The target is the protein GrpE from an unclassified Candidatus Omnitrophota bacterium: MIDDQDIQDDDQPVEPEAKVILTAAEYDALVKEAQDYKEKYLRLYAEFDNARKRMEREKIEFIKYANEGLILEFLDILDDLHRSVDAVKAQAGTDPNLAKGLELVVKRLDDVLARNGVKVIEAKGKPFDHDQHEVLMQEESDRHDDNVVMDEFQKGYKLHDKVVRTAKVKLAKKKSA

Our starting design is a 70-residue minibinder: MDLFELLMEIAKEMMEYLAKAIRRNKKDEDDDDEDEVFEELMRILLELMDILQKFAEEFEEEFRRFKKKK

Here is the predicted structure of the unmutated complex.
């Protein structure tokens, strides 16, 4: 009774860990599965990194687009602001410190817009350029060549070398002989 | 610095100069013509601030619209 001992059999709750012996085919299958998983991981990581870079580029493009829209809305106000500050400067009795302060603000605004791609279209004294100028009137002149811009009624602007508002001009017309 | 922040700073500086001008005109009380010019400058400042505020409020929705067009 004590032999075999009864105790050994009685107390065996579970065989210890089942020994797993892999055939060569089973081992090769596990190695291939691990390699496939590694490849999927590397592809997923690359896809994530590419998506992140694409999102950053879209954000940069949007900010540029949005900034261009903001600039365009400021251009009409810019004309009014320049005229009003000039009126302050011309007004007798204006505090020079206030006039100078406003002039500095306007100059700083002009500088910010220029750094962001705004350029004033040169018009007066230049030959007419259909892409940059818009004729509002023509006037006979002895002093100018035919189709030279005599005067400017409204400034035009370029943004990143694209005309966003033409200059409104008066053209010279050569007198008929 | 980004364009929006620079324009906000410029608007703030303009407001500060105009506020000083308004206080001095009150003390002086001499010249209605100065008041008209400063009222026009104040109108322009308020328009600048409105443009900047609308830009900030609509920024996220404009981003969504921009993405749909692409």
């Amino acid at each position: 009774m004590i032999d075999d001992q009864d105790i050994q059999d009685d107390d065996q709750p579970v065989e210890p860990e089942a020994k797993v012996i892999l055939t060569a085919a089973e081992y090769d299958a596990l190695v291939k599965e691990a390699q496939d998983y590694k490849e999927k991981y590397l592809r997923l990581y690359a896809e994530f990194d590419n998506a992140r870079k694409r999102m950053e580029r879209e954000k940069i493009e949007f900010i540029k687009y949005a900034n261009e829209g903001l600039i365009l809305e400021f251009l009409d106000i810019l004309d009014d602001l320049h005229r009003s500050v000039d009126a302050v400067k011309a007004q007798a009795g204006t505090d020079p410190n206030l006039a100078k302060g406003l002039e500095l603000v306007v100059k700083r605004l002009d500088d910010v817009l220029a750094r962001n791609g705004v350029k004033v279209i040169e018009a007066k004294g230049k030959p007419f350029d259909h892409d940059q100028h818009e004729v509002l009137m023509q006037e006979e002149s002895d002093r100018h060549d035919d189709n030279v811009v005599m005067d400017e009624f409204q400034k035009g602007y370029k943004l990143h070398d694209k005309v966003v508002r033409t200059a409104k001009v008066k053209l010279a017309k050569k007198k008929s002989a | 610095m980004d364009l929006f922040e620079l324009l906000m700073e410029i608007a703030k500086e303009m407001m500060e100069y105009l506020a000083k001008a308004i206080r001095r005109n009150k003390k002086d009380e001499d010249d209605d013509d100065e008041d008209e010019v400063f009222e026009e400058l104040m109108r322009i400042l308020l328009e600048l601030m409105d443009i900047l505020q609308k830009f900030a409020e609509e920024f996220e929705e404009e981003f969504r619209r921009f993405k749909k067009k692409k």

The binder lays two helices along a largely helical site. Target residues F62, L70, F74, I77, L81, L98, L102 and V105 form a hydrophobic strip, bordered by the charges of E73, D80 and R108. Every structure and outcome here is computed rather than measured. Each round alters the best design so far, which we call the parent sequence.

Binder M14 touches target L81 and V105, and binder V37 touches target V88. Does predicted binding rise after M14F and V37L? Yes, it rises, and both enter the parent sequence. The two positions keep their partners, and F14 adds target L102 as the pose shifts. Larger hydrophobic side chains probably fill this region better, though we cannot credit either alone.

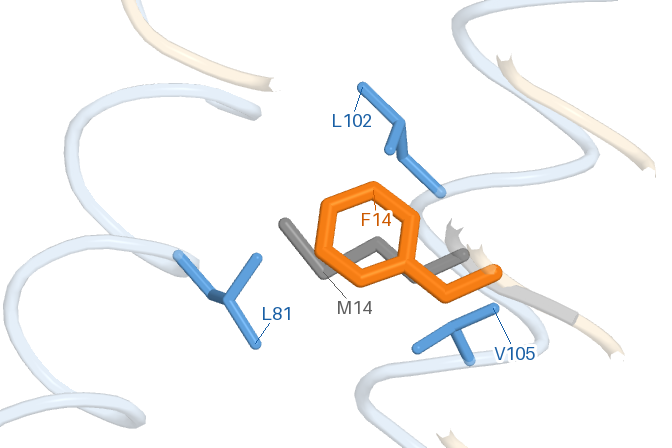
M14F beside target L81, L102 and V105, with the old side chain gray, the new one orange and the target's residues blue. These views use one predicted model apiece and draw its polar contacts as dashes; a bond that most other predictions lack is treated as absent in the text.

Binder I51 rests on target E73, F74 and I77. Would I51R likely compromise the hold? Yes, severely in the prediction, which finds no reliable pose. Arginine could pair with E73, but placing a charge against the other two probably costs more.

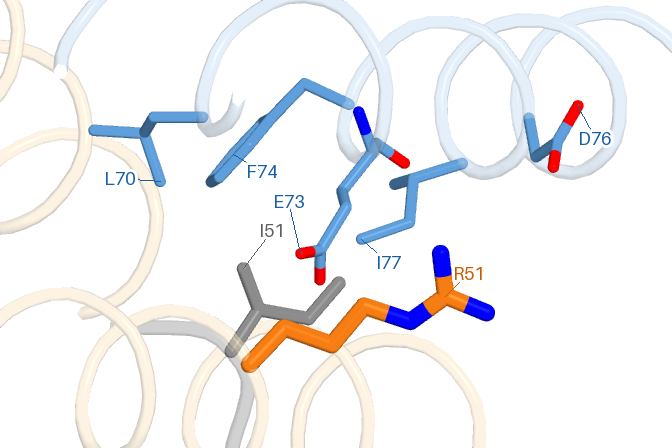
I51R overlaid on the earlier pose, near target E73, F74 and I77.

Binder L41 meets target L98 and L102. Is the L41I variant predicted to bind more tightly or more loosely? Far more loosely, with no dependable placement. Isoleucine is the same size but branches nearer the backbone, so shape seems to matter here.

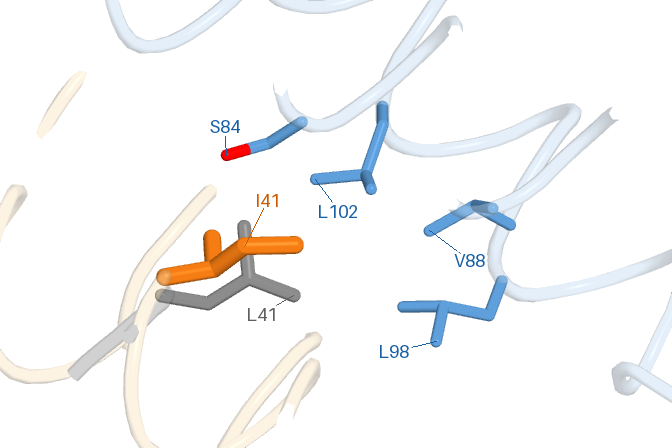
L41I overlaid on the earlier pose, near target V88, L98 and L102.

Binder E47 sits near the like charge of target D80, while binder F55 covers target A66 and L70. Does modelled binding rise after E47L and F55S? No, it falls sharply, and the pose becomes uncertain. Losing the ring may outweigh any relief from repulsion, but the two effects are not separated.

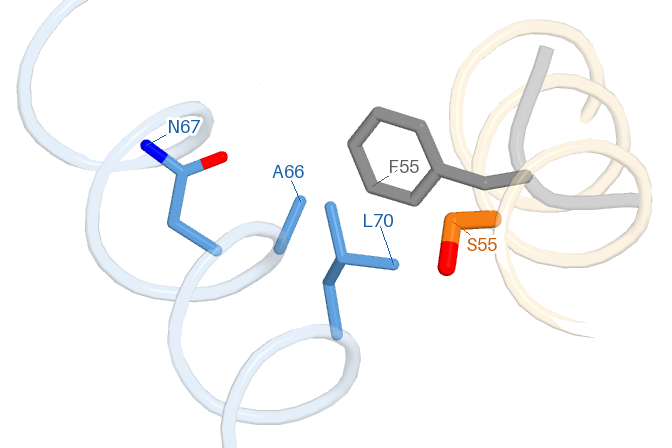
F55S overlaid on the earlier pose, near target A66, N67 and L70.

Binder L3 nestles among target N67, L70, I71 and N116. Would L3Y weaken the predicted grip? Yes, greatly, and no convincing complex emerges. Tyrosine may be too bulky for this niche.

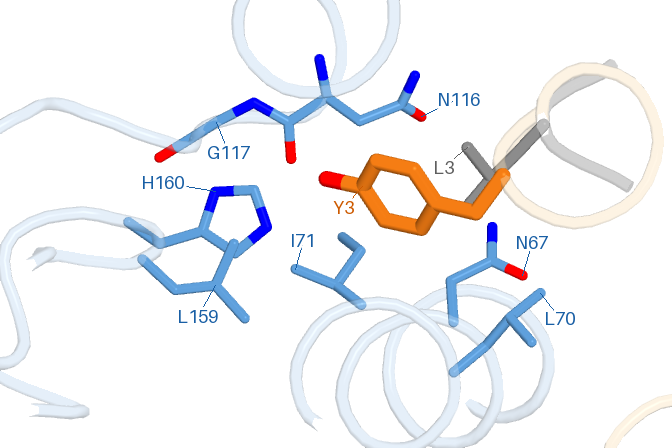
L3Y overlaid on the earlier pose, near target N67, L70, I71 and N116.

Binder R43 forms a salt bridge with target D80. Should we expect tighter or looser binding from R43E? Much looser, with no trustworthy pose. Reversing the charge probably turns attraction into repulsion.

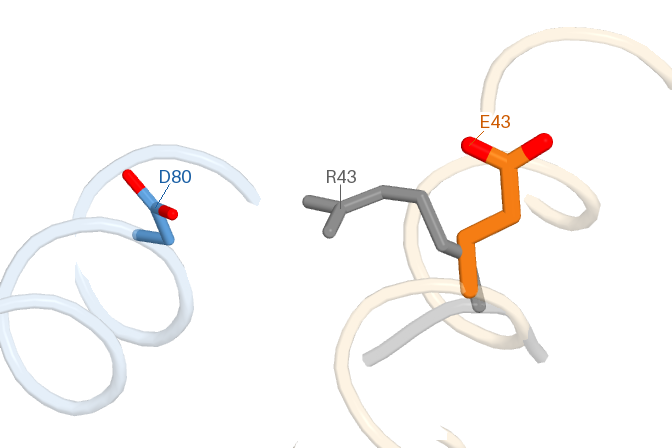
R43E beside target D80.

Binder L3 still occupies its niche by target L70 and I71, while binder E40 only grazes target S84. Does computed binding rise after L3A and E40D? No, it plunges, leaving the placement unresolved. Alanine may underfill the niche, although aspartate, a poorer helix former, could contribute.

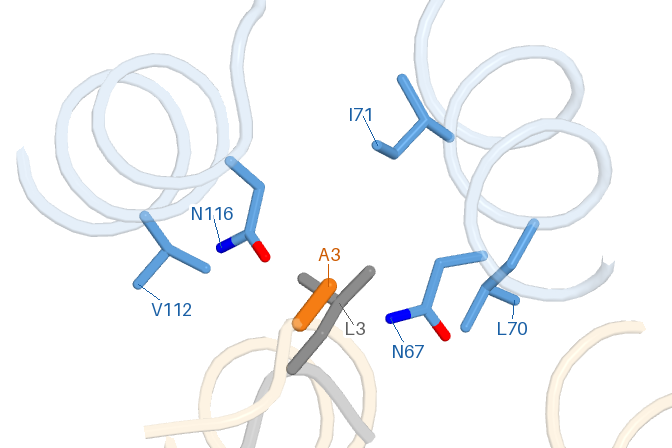
L3A overlaid on the earlier pose, near target N67, L70, I71 and N116.

Binder K54 has no lasting contact with the target. Would K54R compromise the hold? Unlikely; the hold is predicted to tighten, and we keep the substitution. R54 forms a salt bridge with target E73, plausibly through arginine's longer reach. The pose also shifts, bringing binder F4 and E5 against target F48 and Y45.

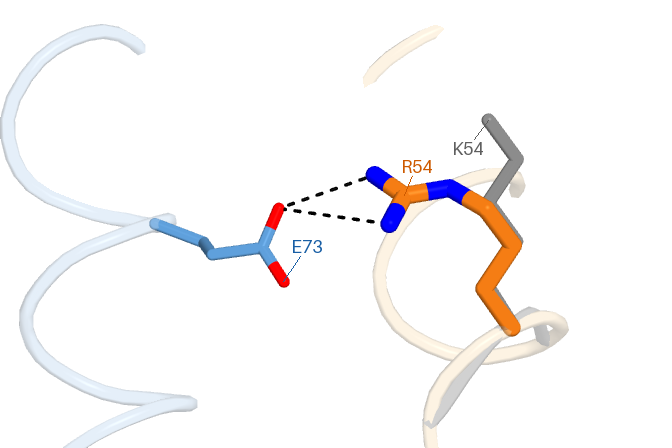
K54R beside target E73, with the old binder overlaid on the new pose.

Binder A19 brushes target V31 and A34, and binder L37 lies against target V88 and L98. Do A19N and L37I make predicted binding tighter or looser? Looser. In a shifted pose, N19 has no regular partner, and I37 meets target Q91 instead. Trading hydrophobic partners for a polar one may hurt, though either substitution could be responsible.

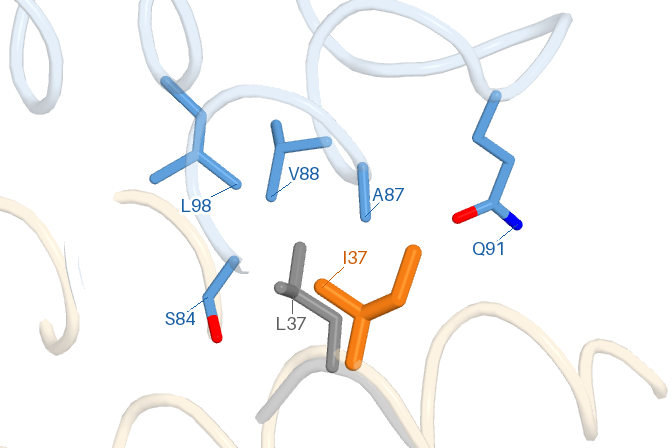
L37I near target V88, Q91 and L98.

Binder E62 leans on target F62. Does predicted binding rise after E62L? No, it drops steeply, and no clear pose remains. Leucine would seem to suit an aromatic neighbor, so the contacts do not explain this result.

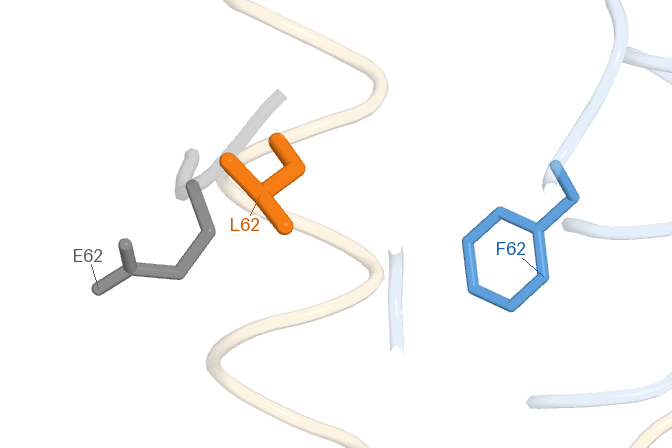
E62L beside target F62.

Binder L3 sits by target L70 and I71, and binder L46 touches target Y37. Would L3D with L46R loosen the modelled hold? Yes, drastically, with no credible docking. Both put charges where hydrophobic contacts were, and burying aspartate may be especially costly.

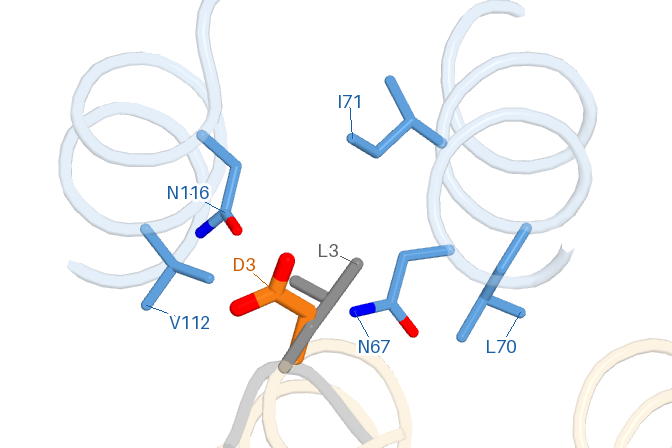
L3D overlaid on the earlier pose, near target N67, L70, I71 and N116.

Binder K27 and E29, around the end of the first helix, have no consistent target partners. Is a variant with K27L and E29R expected to bind more tightly or more loosely? More loosely. The pose moves, but neither new residue engages the target, so their contacts offer no explanation.

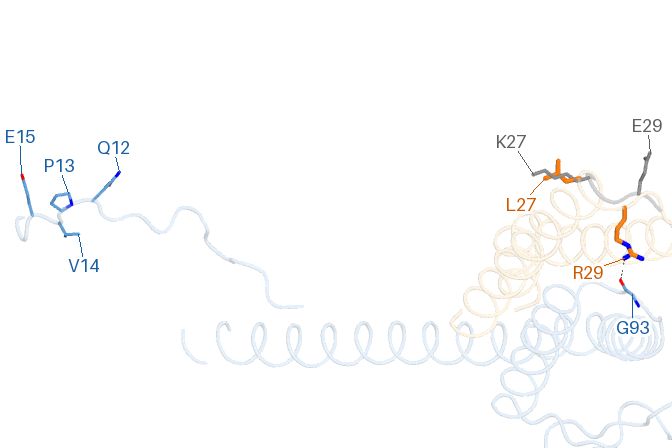
K27L and E29R with target Q12, P13, V14, E15 and G93.

Binder I10 lies against target R108, L109 and V112. Does computed binding rise after I10F? Yes, it rises, and F10 joins the parent sequence. Its ring touches target V105, R108 and L109, probably covering this surface more fully, while binder L7 picks up target V112. The contacts with target F48 and Y45 vanish as the pose shifts, suggesting they are dispensable.

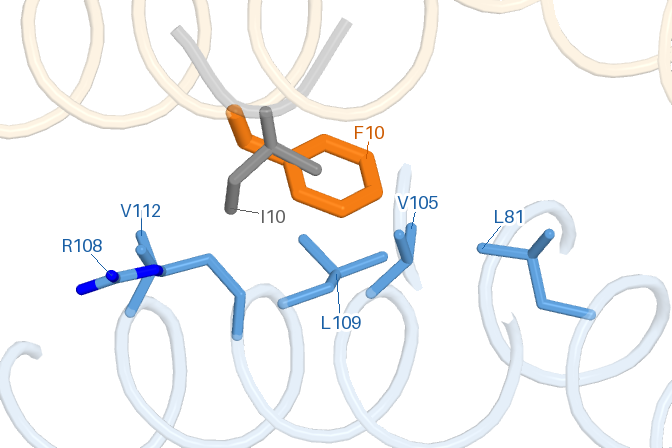
I10F near target V105, R108, L109 and V112.

Binder L7 now touches target L70, F74 and V112. Would L7Y compromise the predicted hold? Yes, badly, and the binder has no assured position. This oily patch probably accommodates a large ring with a polar hydroxyl poorly.

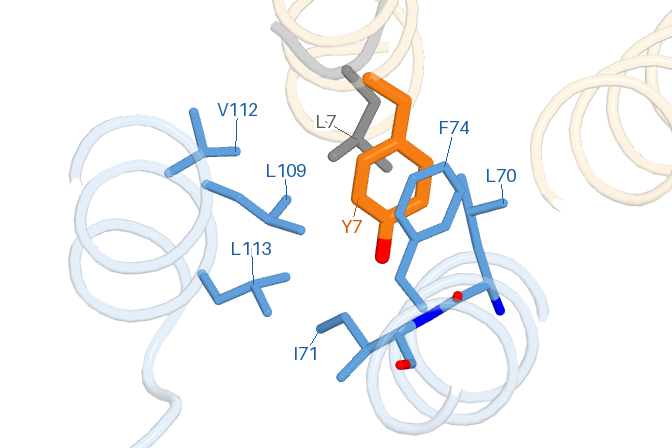
L7Y overlaid on the earlier pose, near target L70, F74 and V112.

Binder L3 contacts target N67, L70, I71 and N116, and binder L41 contacts target L102. Is modelled binding tighter or looser with L3Y and L41I together? Far looser, with no reliable pose. Each was harmful alone earlier, and neither appears to compensate for the other.

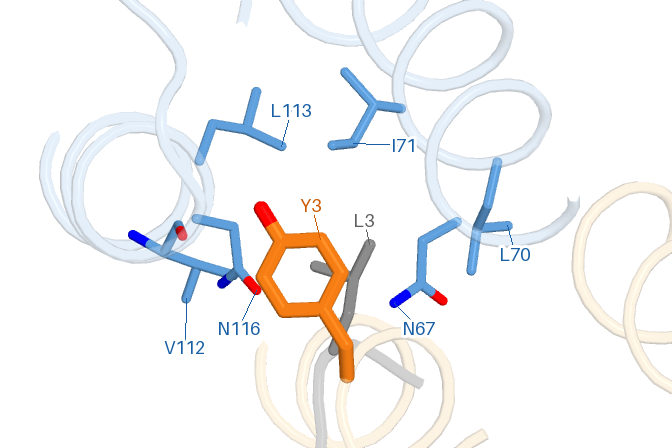
L3Y overlaid on the earlier pose, near target L70, I71, V112 and N116.

Return to binder L7, against target L70, F74 and V112. Does predicted binding rise after L7F? No, it falls, though less than with tyrosine. F7 reaches target L70, I71, F74, L109 and L113, but the pose shifts and binder L3 loses its packing against target L70, I71 and N116. The ring seems to win contacts at its neighbor's expense.

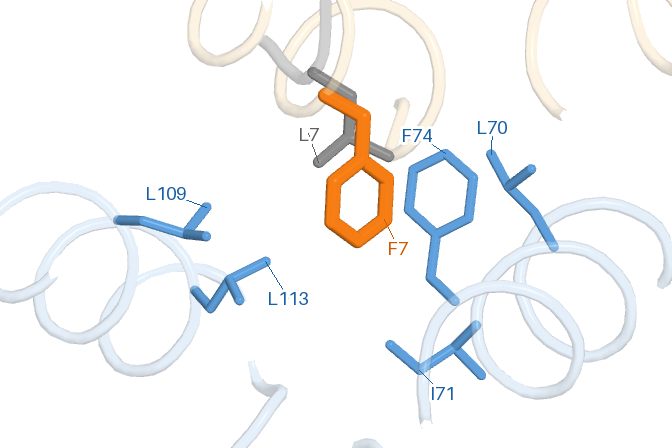
L7F near target L70, I71, F74, L109 and L113, with the old binder overlaid on the new pose.

Binder L41 still rests on target L102. Would L41I alone compromise the hold of the current parent sequence? Yes, the predicted loss is large, and the pose is again uncertain. The apparent need for leucine's shape persists despite the changes elsewhere.

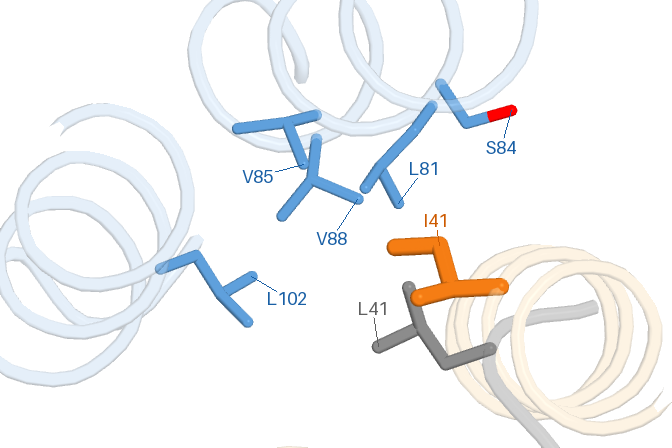
L41I near target L81, V85, V88 and L102.

Binder L7 touches target L70, F74 and V112, while binder Y17 lies on target G101, L102 and V105 and hydrogen-bonds to the backbone of target L98. Do L7Y and Y17F make expected binding tighter or looser? Much looser, with no convincing complex. Y17F removes the bonding hydroxyl, but L7Y is very damaging alone, so the hydroxyl's worth remains unknown.

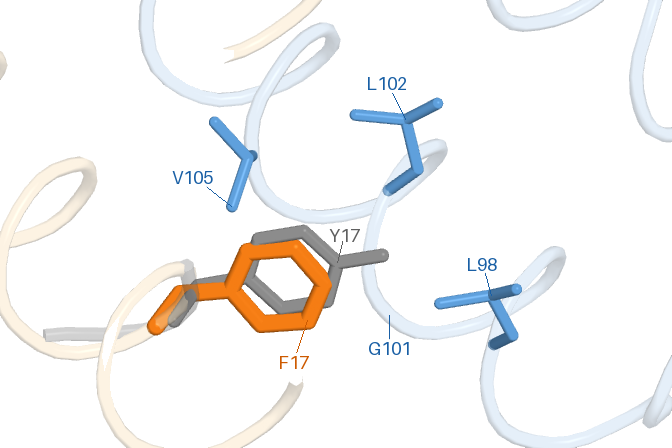
Y17F overlaid on the earlier pose, near target L98, G101, L102 and V105.

The best design carries I10F, M14F, V37L and K54R, and is predicted to bind far better than the start, with a confidently modelled interface: MDLFELLMEFAKEFMEYLAKAIRRNKKDEDDDDEDELFEELMRILLELMDILQRFAEEFEEEFRRFKKKK

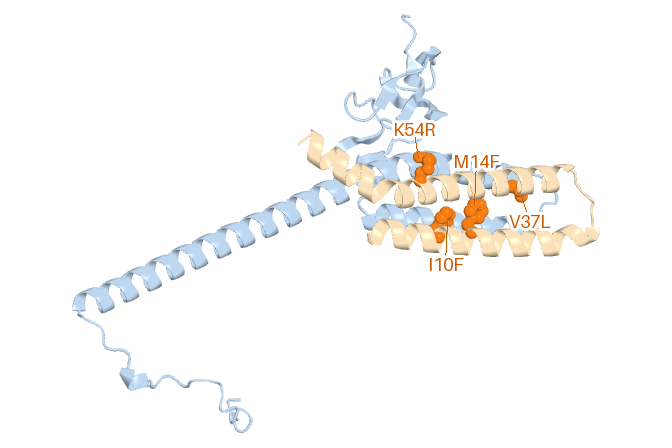
The final complex, with the target pale blue, the binder pale orange and the side chains changed from the start as orange spheres.

So what does this target want? The predictions favor a continuous hydrophobic face with bulk in particular places. On the binder, that means phenylalanine at 10 and, tested only as a pair, phenylalanine at 14 with leucine at 37, covering the region around target V88, L98 and V105 alongside binder Y17. Leucine is preferred at binder positions 3, 7 and 41, while binder I51 and F55 cover target F74 and L70. At the edge, arginines at binder positions 43 and 54 answer target D80 and E73.

The predictions disfavor aromatic rings at binder positions 3 and 7, isoleucine at 41, a negative charge at 43 and, for unclear reasons, leucine at 62. They also argue against putting charge into the hydrophobic face or, on the evidence of paired substitutions, shrinking its side chains.